User: The target is the acyl-CoA thioesterase-like N-terminal HotDog domain-containing protein from Pseudorhodoferax sp. Leaf274, possibly just one domain of it.

Target sequence: MVAGFAESAATLHLIEAIGGAKFPKCIDFSIDYLRSGRPEDTYASCEIVRLGARVALVQVRCWQGKGPDQPITVARGNFLLTEANP

Starting minibinder: DLFRIRSPSGDAPQTLRLFDLASDLRIEIFRDGDRRIVRVVERGEDGDTVVLEMSVRKKNAEAVARGAVELLRQ

A model of the two together, with the target as the first chain:
């Protein structure tokens, strides 16, 4: 779930940015665990590093109570932008 | 965009759209000013747990909610 959380956050962020016409499919995803998580809420912020016609590169920062400047996880991944296909 | 959860916005949020995925899993959409909050909630024996919450632009809320449905079905 935690690794899936970062990927899910990136996917949903891309959907929000591109308006839902295309569905991002994860090509690759790399996660660095910087600190052990606590049993509390986890937050994510995403940055689209590159948004091409077919591929997007997204970075994800996950944090807990200490804020986004002290993340517990950082991740990045490339996503193929395909037609929305429920 | 930066996503934030758990802070009361001053007014009690009203559910604008609801997607029931299963007896223990649902998606809610709330108004937050100009934006919408998409929330995935899991019901357990100890009550409801917010699994995911994301602040999105109004025009994209349905698309994000549908994306969340797709991700949860994997």
């Amino acid at each position: 779930m935690v690794a899936g959380f970062a990927e899910s956050a990136a996917t949903l962020h891309l959907i929000e940015a591109i308006g839902g016409a295309k569905f991002p499919k994860c090509i690759d995803f790399s996660i660095d665990y910087l600190r052990s998580g606590r049993p509390e809420d986890t937050y994510a912020s995403c940055e689209i590093v590159r948004l091409g016609a077919r591929v997007a590169l997204v970075q994800v920062r996950c944090w807990q109570g200490k804020g986004p400047d002290q993340p517990i996880t950082v991740a990045r991944g490339n996503f193929l932008l395909t037609e929305a296909n429920p | 965009d930066l996503f934030r959860i758990r802070s009361p916005s001053g007014d009690a949020p009203q559910t604008l759209r609801l997607f029931d995925l299963a007896s223990d899993l649902r998606i809610e959409i709330f108004r937050d000013g100009d934006r919408r909050i998409v929330r995935v909630v899991e019901r357990g024996e100890d009550g409801d747990t917010v699994v995911l919450e994301m602040s999105v632009r109004k025009k994209n809320a349905e698309a994000v909610a549908r994306g969340a449905v797709e991700l949860l079905r994997q």

Expert: Every structure and binding effect discussed here is predicted by computation, not measured in a laboratory.

User: If the binder carries V64Y, would you expect stronger or weaker binding?

Expert: Weaker, by prediction. A small side chain in the binder's helix becomes a large aromatic one. Neither version has a reliable placement on the target, so contacts cannot explain the drop. The starting sequence remains the working design.

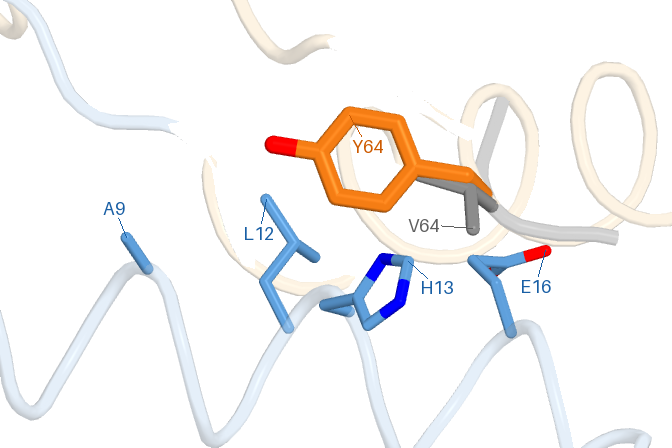
V64Y near target A9, L12, H13 and E16, with the old binder overlaid on the new pose; the old side chain is gray, the new one orange and target residues blue. Dashes in these pictures mark polar contacts in a single prediction; a bond that most other predictions lack is treated as absent in the text.

User: E70R: keep or toss, going by predicted binding?

Expert: Either; predicted binding hardly moves. Reversing this charge on the helix leaves the binder's position just as uncertain, and the working design retains E70.

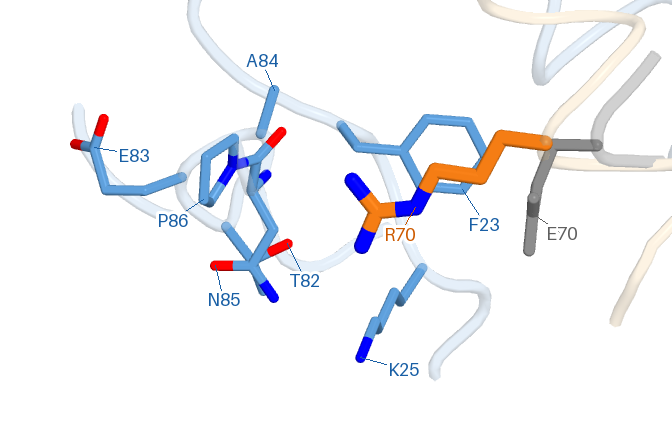
E70R with target F23, K25 and T82 through P86.

User: Are V56I and A63M together predicted to strengthen binding?

Expert: No, modelled binding gets weaker. Both add hydrophobic bulk, in the fifth strand and the helix respectively. There is still no trustworthy pose to explain the loss, and both are dropped.

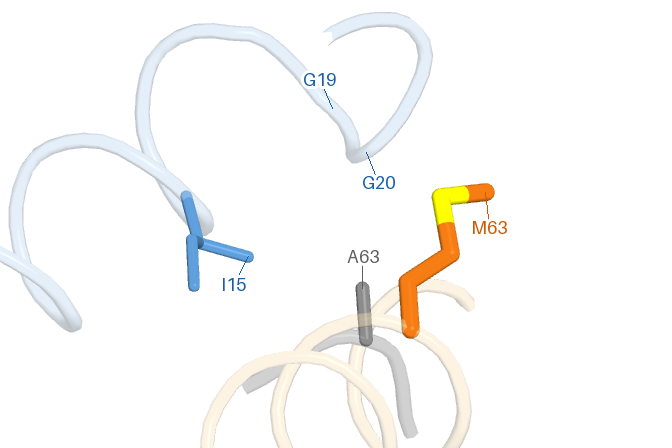
A63M with target I15, G19 and G20.

User: Say whether D1E hurts or helps predicted binding.

Expert: Neither. The binder's first residue grows by one carbon and keeps its negative charge. The docking stays unresolved, and D1 remains.

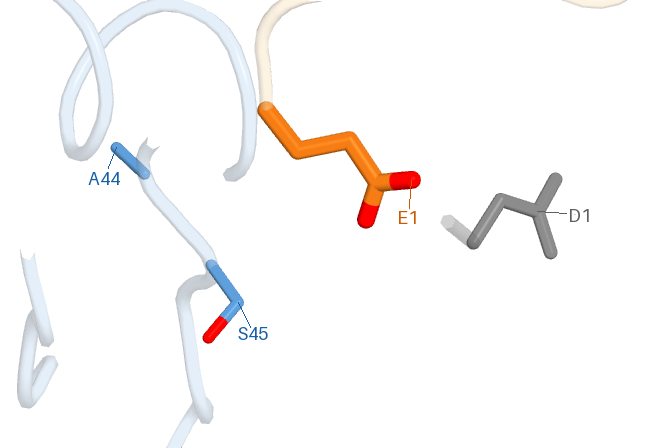
D1E with target A44 and S45, the old binder overlaid on the new pose.

User: With I5F and M54I, would you expect a stronger or weaker binder?

Expert: Neither; the prediction is comparable to before. Positions in the first and fifth strands trade one hydrophobic side chain for another without settling the pose. Neither mutation is carried forward.

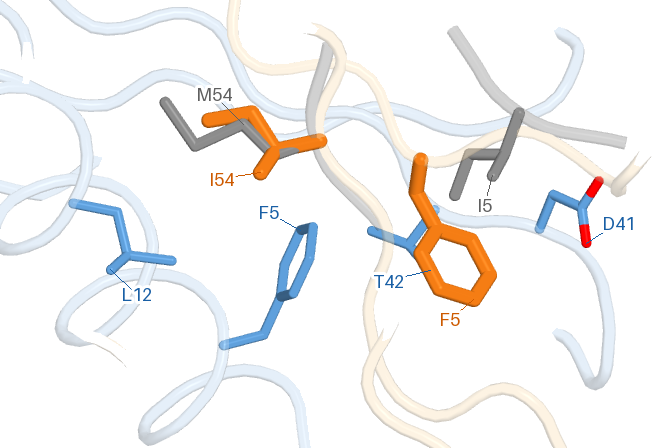
I5F and M54I with target F5, L12, D41 and T42, the old binder overlaid on the new pose.

User: R57S with L71F: keep or toss?

Expert: Toss; predicted binding worsens. A loop loses a positive charge and the helix gains an aromatic ring. With the placement still uncertain, no particular contact can be blamed.

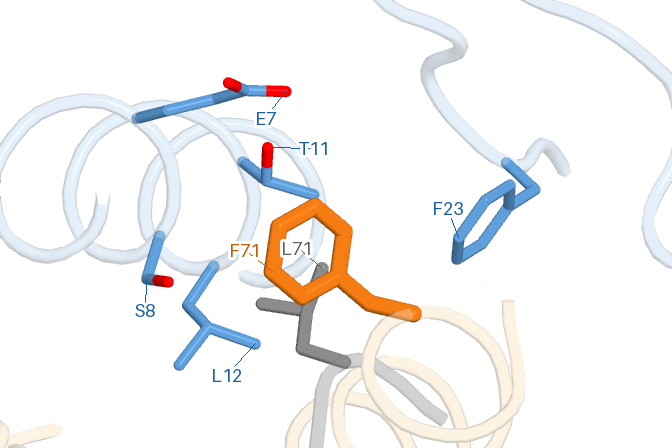
L71F with target E7, S8, T11, L12 and F23.

User: Do V64A, E70R and L71V strengthen modelled binding?

Expert: No, it is predicted to weaken, and all three are dropped. E70R alone was neutral, so suspicion falls on trimming the helix's two hydrophobic side chains, though there is no dependable pose to check that against.

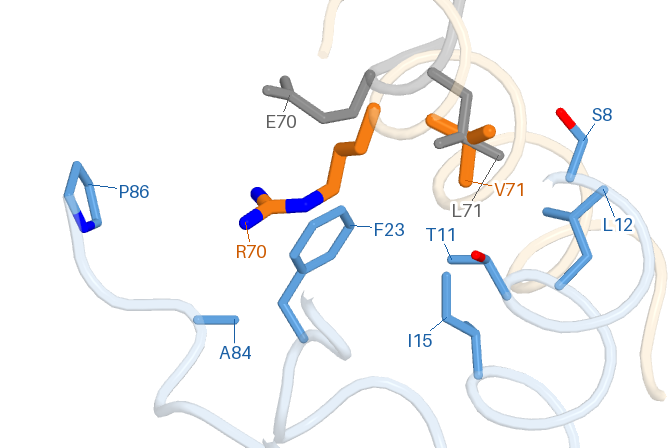
L71V and E70R with target S8, T11, L12, I15, F23, A84 and P86.

User: Say whether I5Q with V51L hurts or helps.

Expert: It helps predicted binding, and both join the working design. The binder now has a credible pose. Neither Q5, newly polar in the first strand, nor L51 in the fifth touches the target consistently, so the benefit may be indirect.

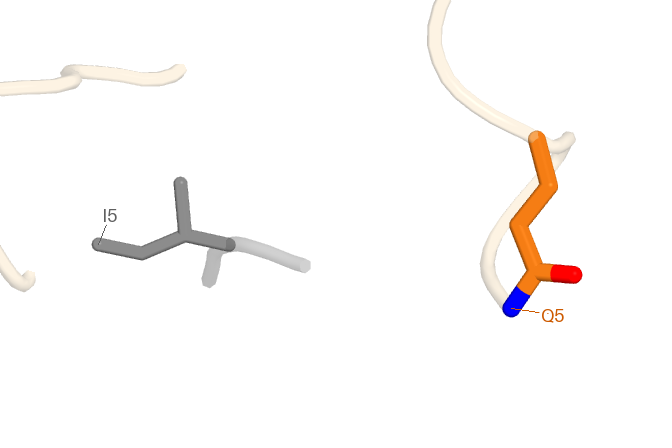
I5Q with the old binder overlaid on the new pose and no target residue close enough to draw.

User: If G10P and Q14N are added, is the predicted binder stronger or weaker?

Expert: Stronger, so both stay. These loop positions make no lasting target contact before or after, although binder L51 now rests against target M1. Proline restricts a backbone that glycine leaves flexible, which could help, but the two mutations cannot be separated.

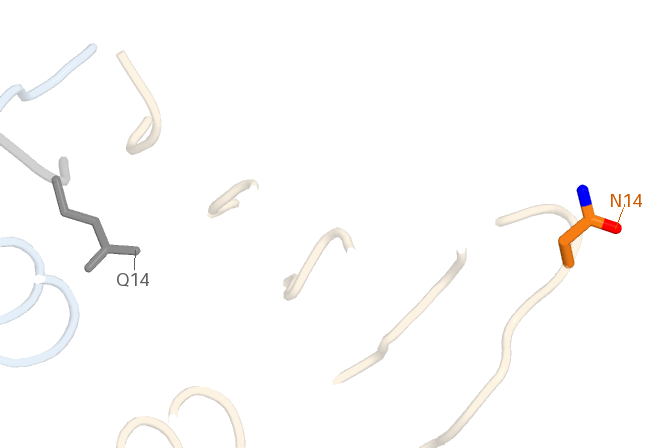
Q14N with the old binder overlaid on the new pose and no target residue close enough to draw.

User: D1S, S9A and R57N: keep or toss?

Expert: Keep all three; predicted binding improves. Binder R57, in a loop, already made a backbone hydrogen bond to target E16. N57 retains it, adds a hydrogen bond to that residue's backbone and sits against it. Binder R35 also gains a salt bridge to target E16, and binder V64 meets target I15.

Binder position 1 only grazes the target either way, and position 9 stays out of contact. Binder L51 and L52 lose target M1 and F5, respectively. The firmer hold on this target helix may outweigh those losses, but no single mutation can take the credit.

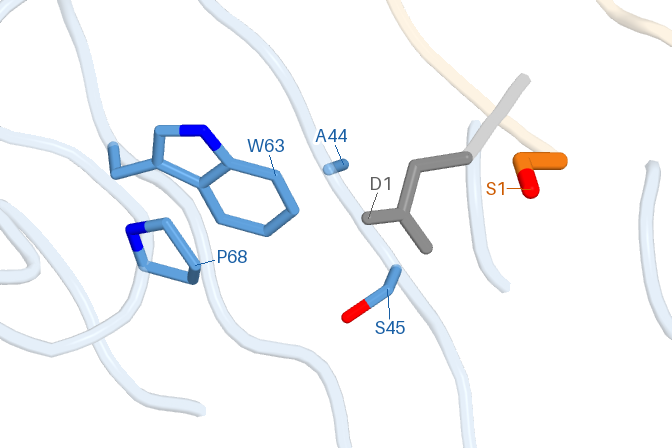
D1S with target A44, S45, W63 and P68.

User: Does E70R strengthen predicted binding in this working design?

Expert: Yes, it does, and it is kept. Like the glutamate, R70 lies against target F23, and binder L71 now joins it there. Arginine's long, flat-ended side chain can suit an aromatic ring, which may offset the like charge of nearby target K25. The same mutation was neutral before the binder had a defined pose, so context seems to matter.

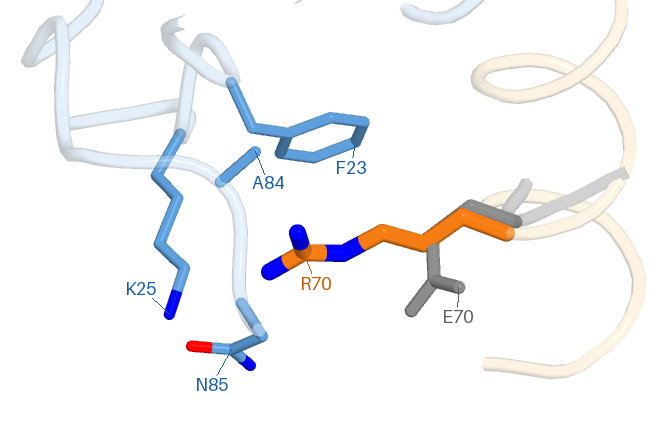
E70R with target F23, K25, A84 and N85.

User: Say whether L2I, L21V and A63V together hurt or help.

Expert: They hurt predicted binding badly and are dropped. Binder L2 lay against target Y43 and W63, whereas I2 loses hold of both. V63 presses on target G19, which alanine only brushed, and position 21 stays away from the interface. Binder N60 gains a hydrogen bond to target E16, but binder R35 and N57 lose contacts there. Two patches are disturbed at once, so the cause is unclear.

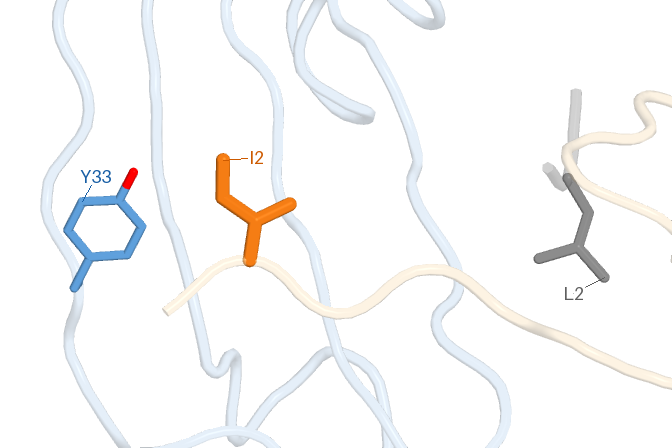
L2I with target Y33, the old binder overlaid on the new pose.

User: With A63V alone, would you expect stronger or weaker binding?

Expert: Much weaker in the prediction, so A63 stays. Valine skims target I15, G19 and G20 just as alanine does, yet target E16 loses its salt bridge to binder R35 and its hydrogen bonds to binder N57. The branched side chain may shift how the helix sits in this background.

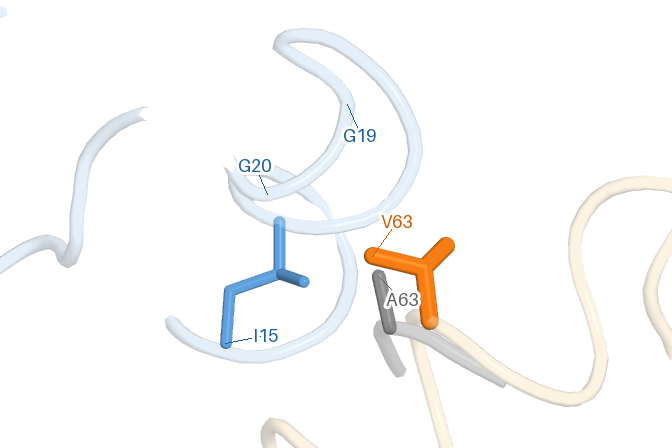
A63V with target I15, G19 and G20.

User: L2I, P8I and A63V: keep or toss?

Expert: Keep; predicted binding improves. I2 preserves leucine's contacts with target Y43 and W63, V63 still only skims the target, and I8, like the loop proline before it, makes no stable contact. The gains are in the first strand: binder R4 forms a salt bridge with target D41 and a hydrogen bond to target Y43, while binder F3 trades target L12 for C46.

The salt bridge from binder R35 disappears again, so it is evidently dispensable. P8I may let the strand settle differently and make valine tolerable at position 63, but it is never tried alone.

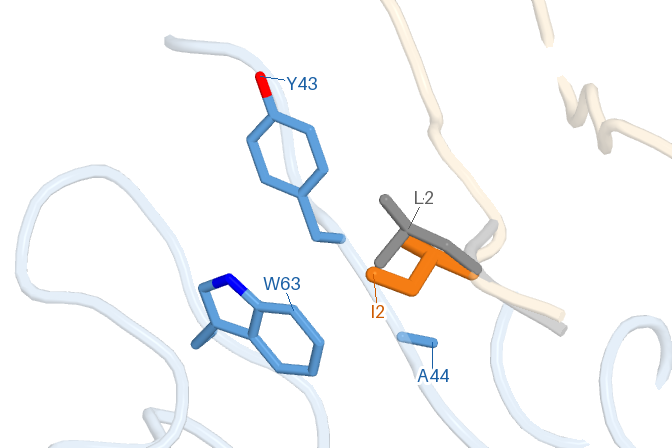
L2I with target Y43, A44 and W63.

User: Do D11P and L25H strengthen predicted binding?

Expert: No, it stays about the same, and neither is adopted. Loop position 11 remains out of contact, and H25 in the third strand just reaches target M1. Binder N60 and L71 pick up contacts with target E16 and F23, respectively, with no clear benefit.

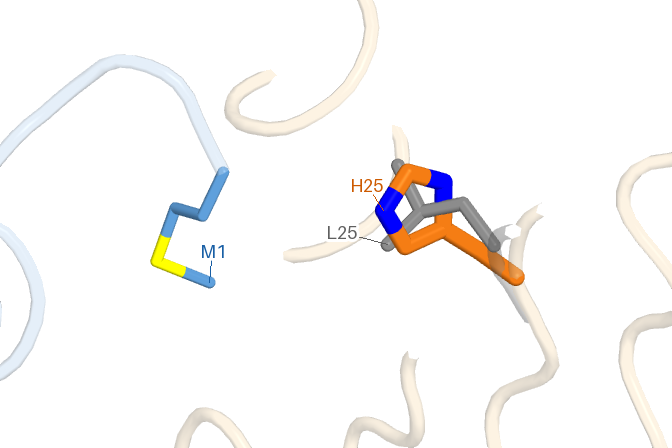
L25H with target M1.

User: Say whether I2L with Q5I hurts or helps.

Expert: It hurts predicted binding severely, and both are discarded. Binder I2 touched target Y43 and W63, while binder Q5 lay against target M1 and F5 and paired its backbone with target T42. Now the whole pose becomes uncertain. Earlier designs docked with L2, so Q5I is the likelier cause. Isoleucine can make the same backbone bond, however, so the contacts do not reveal why.

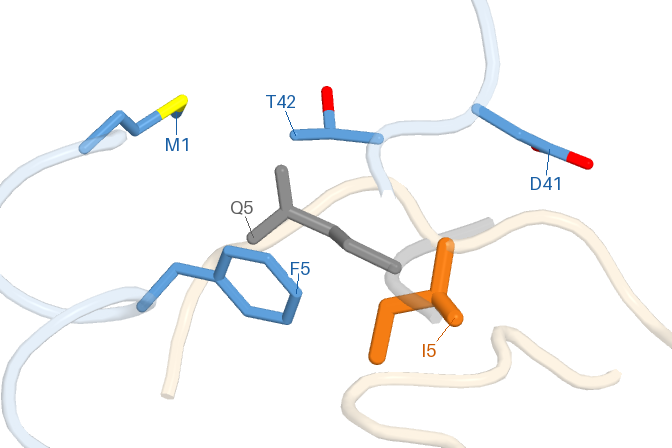
Q5I with target M1, F5, D41 and T42.

User: If S7P and N60K are made, is the predicted result stronger or weaker?

Expert: Stronger, and both enter the working design. In the loop after the first strand, S7 made a backbone hydrogen bond to target D41; P7 instead fits its ring against target E40 and D41. On the helix, N60 hardly reached target E16, while the longer K60 hydrogen-bonds to its backbone. Binder R70 also gains contact with target A84. Either mutation could account for the improvement.

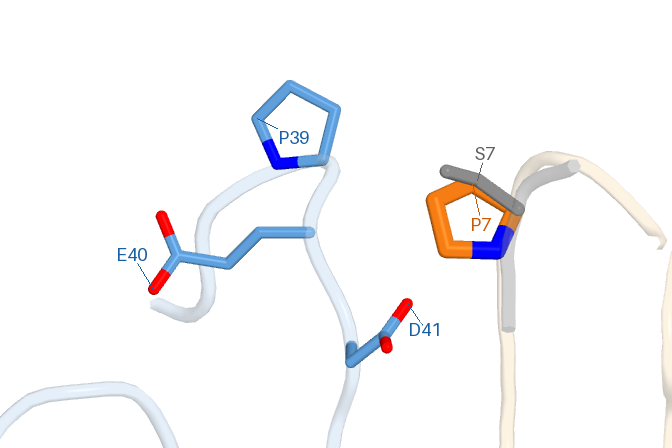
S7P with target P39, E40 and D41.

User: R4M, Q5F and R70T: keep or toss?

Expert: Toss; predicted binding is far worse. Methionine cannot reproduce binder R4's salt bridge to target D41 or its hydrogen bond to target Y43. The new phenylalanine loses glutamine's contact with target F5 and its backbone pairing with T42. The shorter T70 still touches target F23 but no longer reaches A84.

Binder P7 also loses target D41, and binder L52 loses target A9. The first strand appears to come away, though the blame cannot be divided among the three.

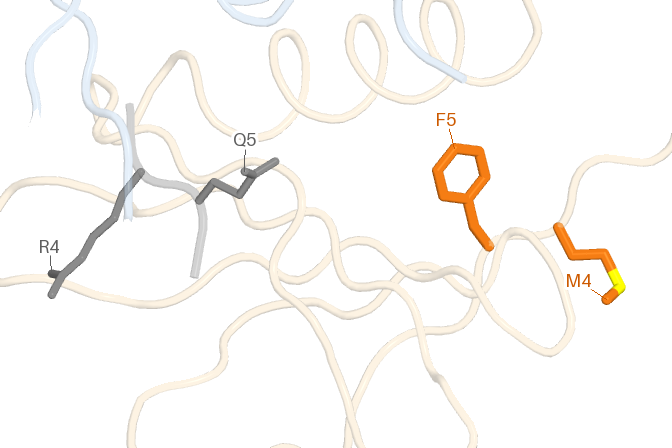
Q5F and R4M with the old binder overlaid on the new pose and no target residue close enough to draw.

User: Does L52A strengthen predicted binding?

Expert: No, modelled binding gets much weaker, so L52 stays. From the fifth strand, this leucine covers target F5, S8, A9 and L12, and alanine holds none of them. Binder F3 also loses target H13, A44 and C46, which suggests that L52 supports the neighbouring hydrophobic contacts. New contacts from binder V56, N57 and K60 to target E16 do not compensate.

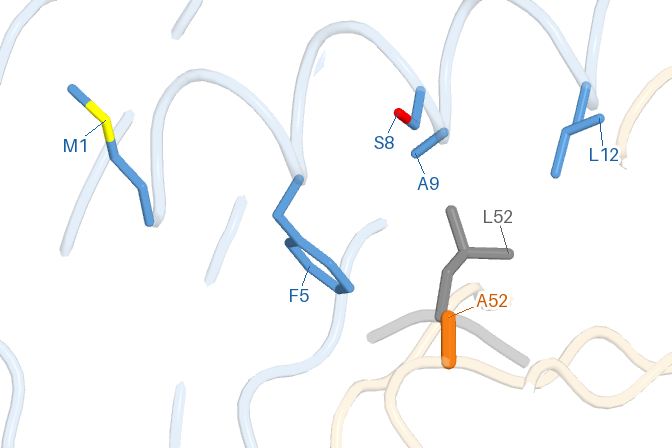
L52A with target M1, F5, S8, A9 and L12.

User: Which design is best overall, and what does this target want from a binder?

Expert: The best is the working design reached with S7P and N60K. It has a confidently modelled interface and is predicted to bind far better than the start.

Final sequence: SIFRQRPIAPDAPNTLRLFDLASDLRIEIFRDGDRRIVRVVERGEDGDTVLLEMSVNKKKAEVVARGAVRLLRQ

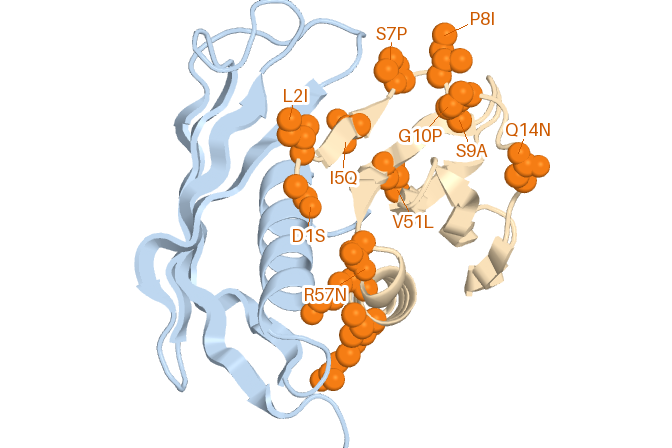
The whole final complex, with the target pale blue, the binder pale orange and side chains that differ from the start as orange spheres.

The predictions favor a binder strand running along the target's strand, with binder F3 and Q5 pairing their backbones with target A44 and T42. Its side chains complement their surroundings: aliphatic I2 against target Y43 and W63, aromatic F3 among target F5, A9, H13, A44 and C46, and positive R4 and R6 at target D41. Binder P7 follows, against target E40 and D41.

They also favor hydrophobic cover for the target helix from F5 to L12. Binder L52 has the clearest evidence, joined by M54, A68 and L71. At the edges, binder S1 and K60 hydrogen-bond to target E16, while binder R70 reaches target F23 and A84.

The predictions argue against shrinking binder L52 and, less directly, against hydrophobic replacements for binder R4 and Q5 or a short side chain at position 70. Valine at binder position 63 calls for caution, since it is favored only in combination with L2I and P8I.